# Mutating a minibinder against the FKBP-type domain of trigger factor

The target was the FKBP-type PPIase domain of trigger factor from Bifidobacterium adolescentis.

Target sequence: GDYANIDLNAEINGETVDSQEGVSYELGSATMLDGLDEALEGLSAGEETSFEGTLEAGKHEGEKALIKVKVNSVKAEELP

Starting minibinder: NNYPPPSEFQEGQFKRVIKRYIKRSKLPEELIYRFEEILARLGMENLSDSSKEKLYKFLRKLIEEQ

Modelled complex:
Amino acid sequence: GDYANIDLNAEINGETVDSQEGVSYELGSATMLDGLDEALEGLSAGEETSFEGTLEAGKHEGEKALIKVKVNSVKAEELP
Amino acid sequence: NNYPPPSEFQEGQFKRVIKRYIKRSKLPEELIYRFEEILARLGMENLSDSSKEKLYKFLRKLIEEQ
Repeated sequence: GDYANIDLNAEINGETVDSQEGVSYELGSATMLDGLDEALEGLSAGEETSFEGTLEAGKHEGEKALIKVKVNSVKAEELP
Repeated sequence: NNYPPPSEFQEGQFKRVIKRYIKRSKLPEELIYRFEEILARLGMENLSDSSKEKLYKFLRKLIEEQ
């Protein structure tokens, strides 16, 4: 599958509670937050969107947060 | 002992993936030996040793809960 390099940010009540830059994510893998793959559909490099997600780890596990995602690049998987 | 933890996004991703592997595995304890391979597949190979140790402890805890 294709991979995207993305930046992620989670906000609760308008405050950033976590962020991660430069995540390599396999599109369609469902290995992160519910809703992430749907939010990434149709985005190109340089685009960003947001969606409401539920945090799955850390001290805010189980809490709803506004998840902001920015696509830095998209790379097709290349077979050797 | 001053190390940054992995982000909640990375910890959550690792947790979700490991639970999936455990459900599909006939021998979940084998996953301990594949720890570095799993990190590489998730793009986490460049985490600090302290961060990797935290994820490793999490993997072992999940296996023990089986």

All structures and binding outcomes here were computed predictions, with no experiment behind them.

1. Think of E37→D as a neutral mutation for predicted binding. Binder position 37 sat on helix 2, where neither glutamate nor the shorter aspartate kept any contact with the target. The starting design remained the template, the best design so far, on which the next candidate was built.

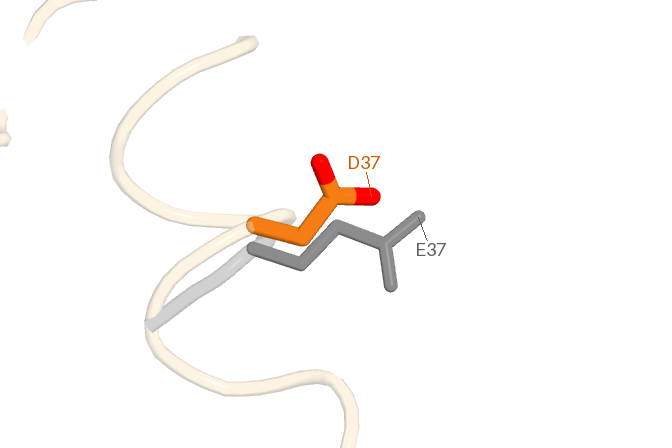
Binder mutation E37→D, with the old side chain gray and the new one orange; target residues, blue in close-ups, were too distant to draw. These views use one predicted model apiece and draw its polar contacts as dashes; some don't hold up in repeat predictions, and the text doesn't count them.

2. Given E8→D/Q13→M, the candidate was expected to far surpass the template in binding. Both positions lay on helix 1. D8 kept the backbone hydrogen bond to target D18 and stayed near its negative charge, but gave up target G58 and K59. M13 still rested against target T31 and M32, without glutamine's hydrogen bond to T31. Binder Y3 also picked up target T16 and V17. A nonpolar side chain may have suited the surface around M32, but neither mutation was tested alone. Both entered the template.

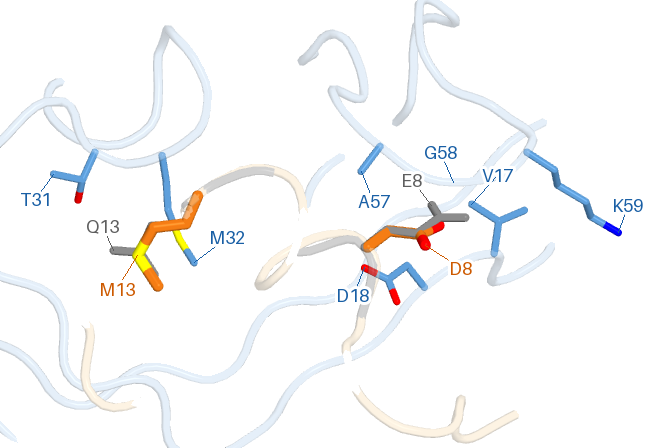
E8→D/Q13→M, with target D18, T31, M32, A57, G58 and K59.

3. R16→E was likely to be highly detrimental to binding, relative to the template. On helix 1, the arginine had formed salt bridges with target D34 and E56, hydrogen-bonded to the M32 backbone and lain against T31, M32 and L33. With glutamate, the binder could not be placed reliably, plausibly because an acid now faced two acids.

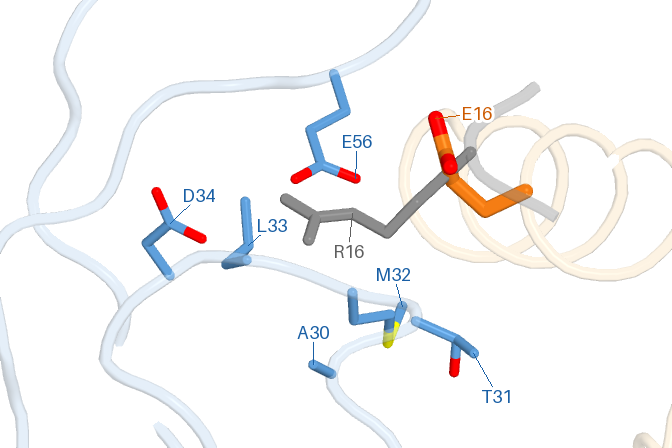
R16→E, with target T31, M32, L33, D34 and E56.

4. Carrying Q10→E/R16→F, the binder was predicted to bind far worse than the template. Q10, on helix 1, had leaned on target Q20, while R16 had paired with target D34 and E56. No dependable complex emerged. Phenylalanine cannot form salt bridges, which made it the likelier culprit, although its effect was not isolated.

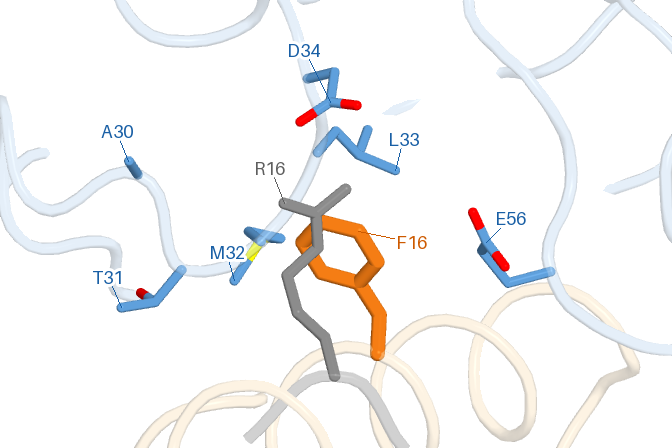
R16→F, with target T31, M32, L33, D34 and E56.

5. Q10→K/R20→F amounted to a roughly neutral change in predicted binding. K10 touched target Q20 as glutamine had. Farther along helix 1, F20 traded arginine's hydrogen bond to the target A30 backbone for packing against A30 and T31. Binder F9 gained target M32, and binder Y3 let go of T16 and V17. Both mutated positions seemed to have some latitude, but the template stayed unchanged.

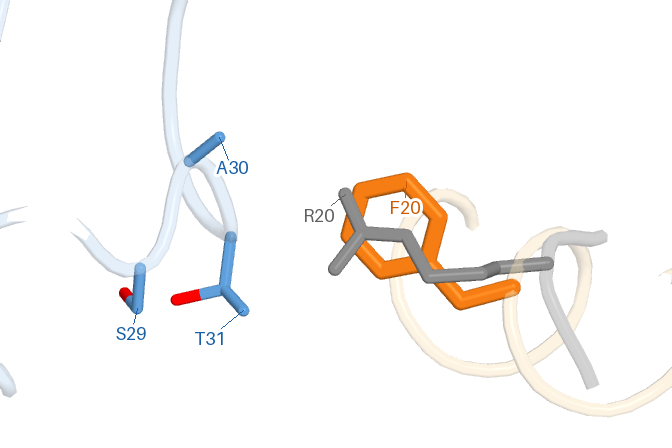
R20→F, with target S29, A30 and T31.

6. Given F9→R, the candidate was expected to fall far short of the template in binding. This helix 1 phenylalanine had nestled among target L8, N9, A10, D18, S19, Q20, L33 and I67, with a backbone hydrogen bond to D18. Arginine left the binder without a credible placement, probably because this partly hydrophobic pocket could not accommodate a buried charge.

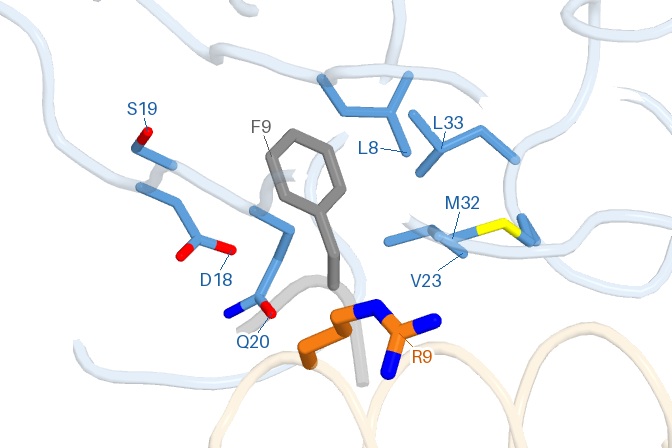
F9→R, with target L8, D18, Q20, V23, M32 and L33.

7. D8→R was likely to be severely harmful to binding, compared with the template. The aspartate had sat against target D18 and A57, so a positive charge might have looked like a cure for repulsion from D18. Yet the binder's position became uncertain. The earlier contacts did not explain this, though arginine may have been too bulky.

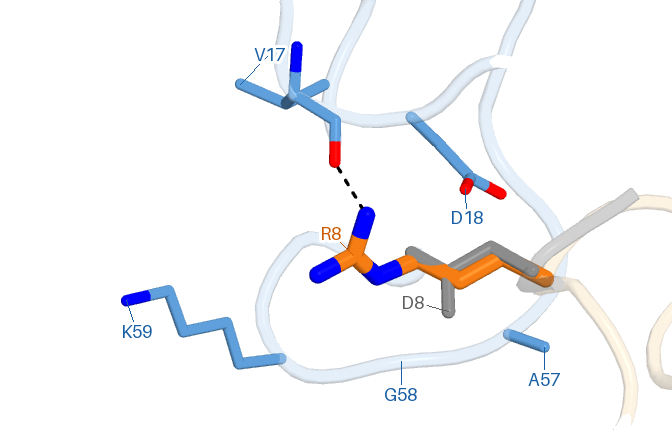
D8→R, with target V17, D18, A57, G58 and K59.

8. Carrying F9→K, the binder was modelled as binding much worse than the template. Lysine replaced the ring that had reached target L8, A10, L33 and I67, and no convincing complex resulted. As with arginine, a flexible, charged chain seemed a poor substitute for a flat, nonpolar surface.

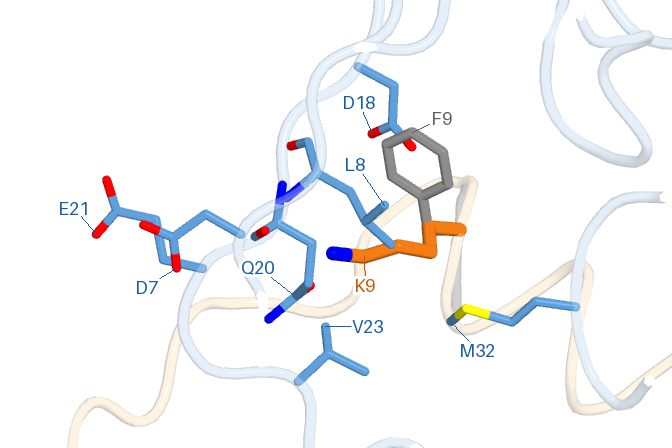
F9→K laid onto the template's pose, with target L8, D18, Q20, V23 and M32.

9. Think of K15→T as a large downgrade to predicted binding. From helix 1, lysine had made a salt bridge with target E61 and a hydrogen bond to the E56 backbone, whereas threonine held on to nothing. Binder Y3 also lost its contacts and F9 gained target M32, but those shifts had accompanied a neutral result in candidate 5. Losing lysine's reach and charge was therefore the more plausible cause.

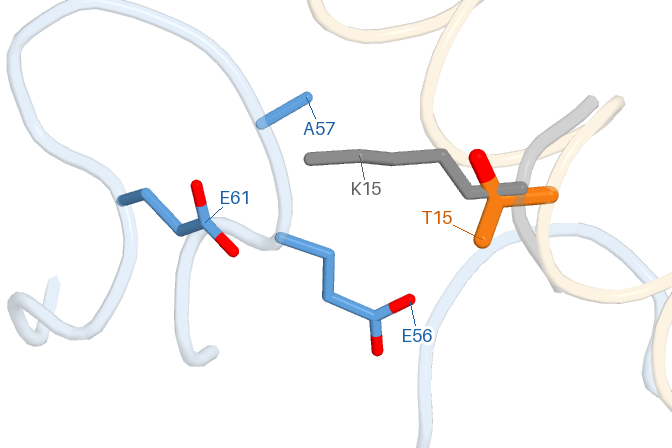
K15→T, with target E56, A57 and E61.

10. With S7→K/R20→Y, the candidate was expected to trail the template in binding by a wide margin. S7, in the loop before helix 1, had hydrogen-bonded to target Q20, and binder R20 to the target A30 backbone. The new binder could not be positioned with confidence. Since position 20 had accepted an aromatic ring in candidate 5, suspicion fell on losing the small serine, though neither mutation was tried separately.

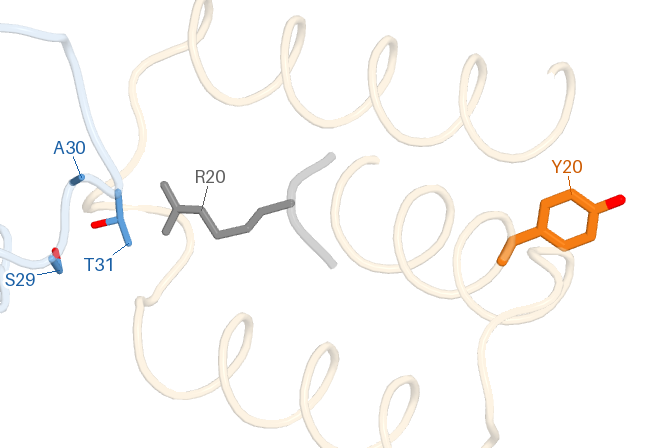
R20→Y laid onto the template's pose, with target S29, A30 and T31.

11. G12→T was likely to be beneficial for binding, relative to the template. Glycine had only grazed target E56 and A57, whereas threonine packed against M32 and E56, apparently filling a gap beside helix 1. Binder F9 gained target M32 while losing L33, and binder M13 reached target V23. Binder R20 lost its hydrogen bond to A30, and K15 its salt bridge to E61, so that bridge alone could hardly explain candidate 9. T12 joined the template.

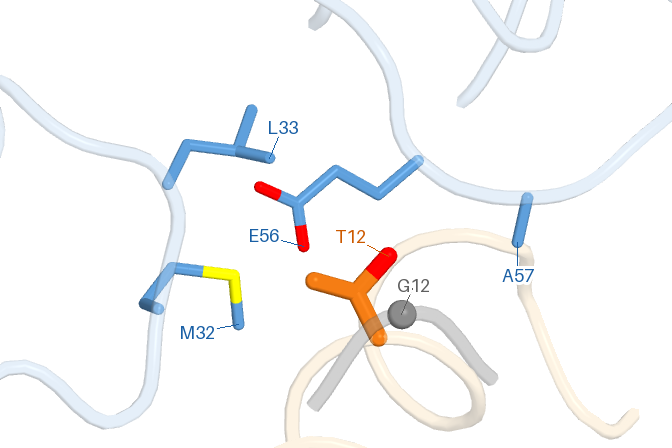
G12→T, with target M32, L33, E56 and A57.

12. Carrying D8→Y/R16→V, the binder was predicted to bind far worse than the new template. Tyrosine added bulk where aspartate had fitted against target D18 and A57, and valine could not reproduce arginine's bridges to target D34 and E56. No reliable arrangement was found. Both positions had already been sensitive on their own, so either mutation might have sufficed.

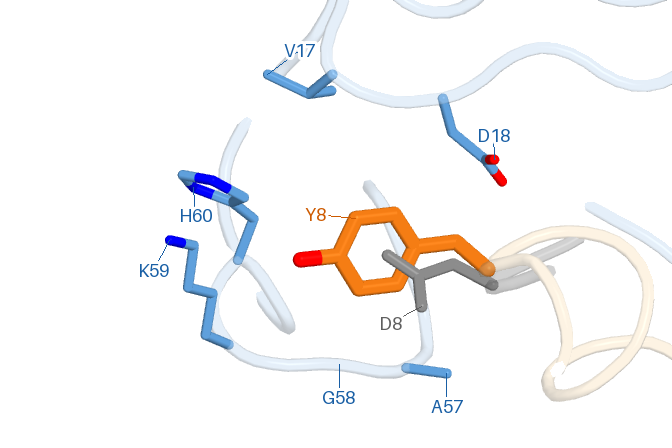
D8→Y, with target V17, D18, A57, G58, K59 and H60.

13. Y3→G came out as an upgrade to predicted binding. In the binder's opening loop, tyrosine had hydrogen-bonded to the target T16 backbone and lain along T16 through S19. Glycine made no lasting contact, while binder R20 gained a salt bridge with target E26. That distant pairing or a freer loop may have helped, but the local contacts did not explain the gain. G3 was carried forward.

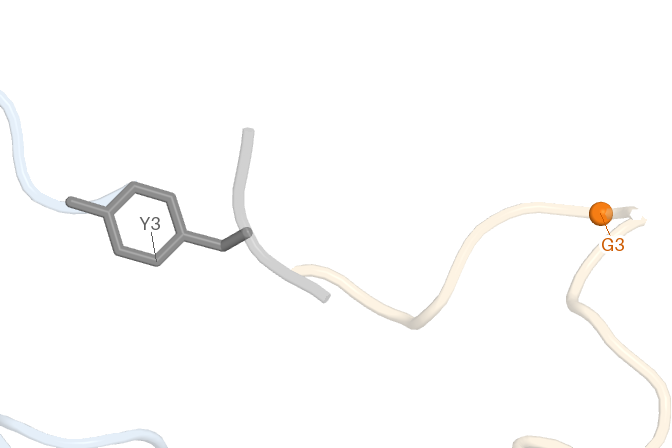
Y3→G, with the old binder laid onto the new pose and no target residue near enough to draw.

14. Given M13→K/R16→L, the candidate was expected to fall far below the template in binding. Methionine had packed against target V23, Y25 and M32, a largely nonpolar patch probably ill suited to lysine. Leucine removed arginine's salt bridges and its means of hydrogen-bonding to the target A30 and M32 backbones. The binding mode was left unresolved, and the blame could not be divided.

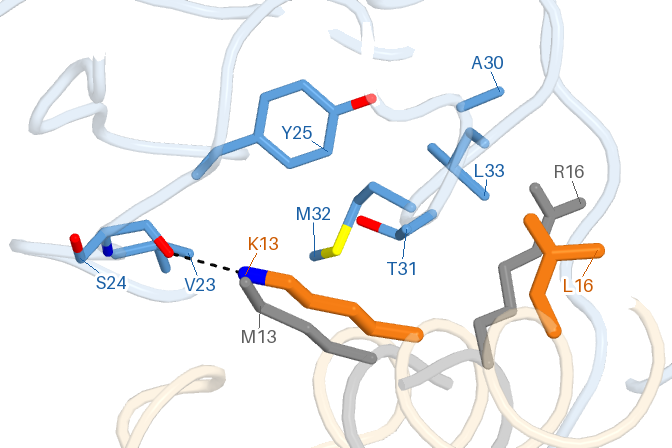
M13→K/R16→L, with target V23, Y25, A30, T31, M32 and L33.

15. K26→M was likely to be detrimental to binding, relative to the template. Neither side chain at this binder loop position engaged the target, so contacts offered no explanation. Removing a positive charge may have weakened long-range attraction to this acidic domain. The template kept K26.

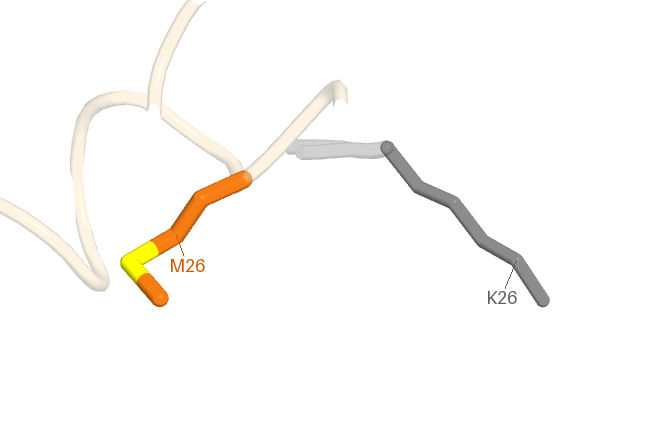
K26→M, with the old binder laid onto the new pose and no target residue near enough to draw.

16. Carrying R41→E, the binder was computed to bind far worse than the template. Position 41, on helix 2, had no persistent target contact before or after, but binder R20 lost its bridge to target E26. The charge reversal might have repelled the acidic target or disturbed the binder's own helices. The template kept R41.

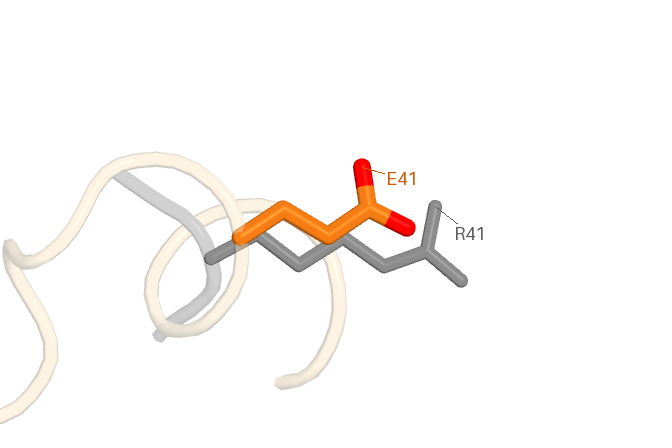
R41→E, with no target residue near enough to draw.

The best design was candidate 13, carrying Y3→G/E8→D/G12→T/Q13→M. It was predicted to bind far better than the starting design, with a confidently modelled interface.

Final sequence: NNGPPPSDFQETMFKRVIKRYIKRSKLPEELIYRFEEILARLGMENLSDSSKEKLYKFLRKLIEEQ

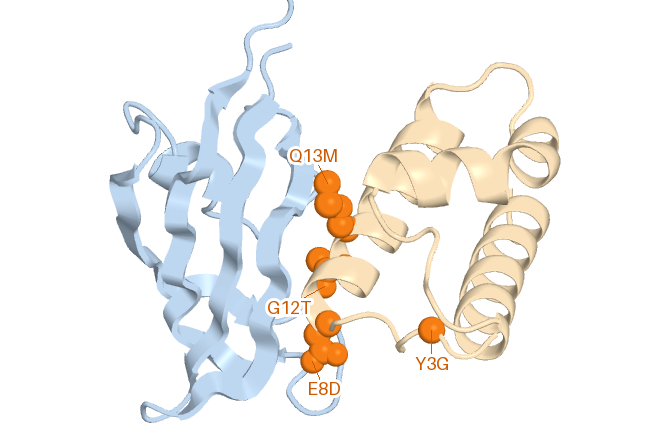
The final complex, with the target pale blue, the binder pale orange and side chains that differ from the start as orange spheres.

The predictions favored an interface carried by binder helix 1, with an aromatic F9 in the pocket lined by target L8, A10, M32 and I67, and R16 bridging target D34 and E56. Around these, they favored a compact D8 beside target D18, threonine at 12 against M32 and E56, and a nonpolar M13 on V23, Y25 and M32, although D8 and M13 were only introduced together. Binder S7 hydrogen-bonded to target Q20, and R20 paired with target E26, while glycine did better than tyrosine at binder position 3.

On the binder, the predictions argued against a positive charge at 9, bulky residues at 8, replacing R16 or shortening K15 to threonine. They also favored keeping K26 and R41 positive, even though neither made steady contact with the target.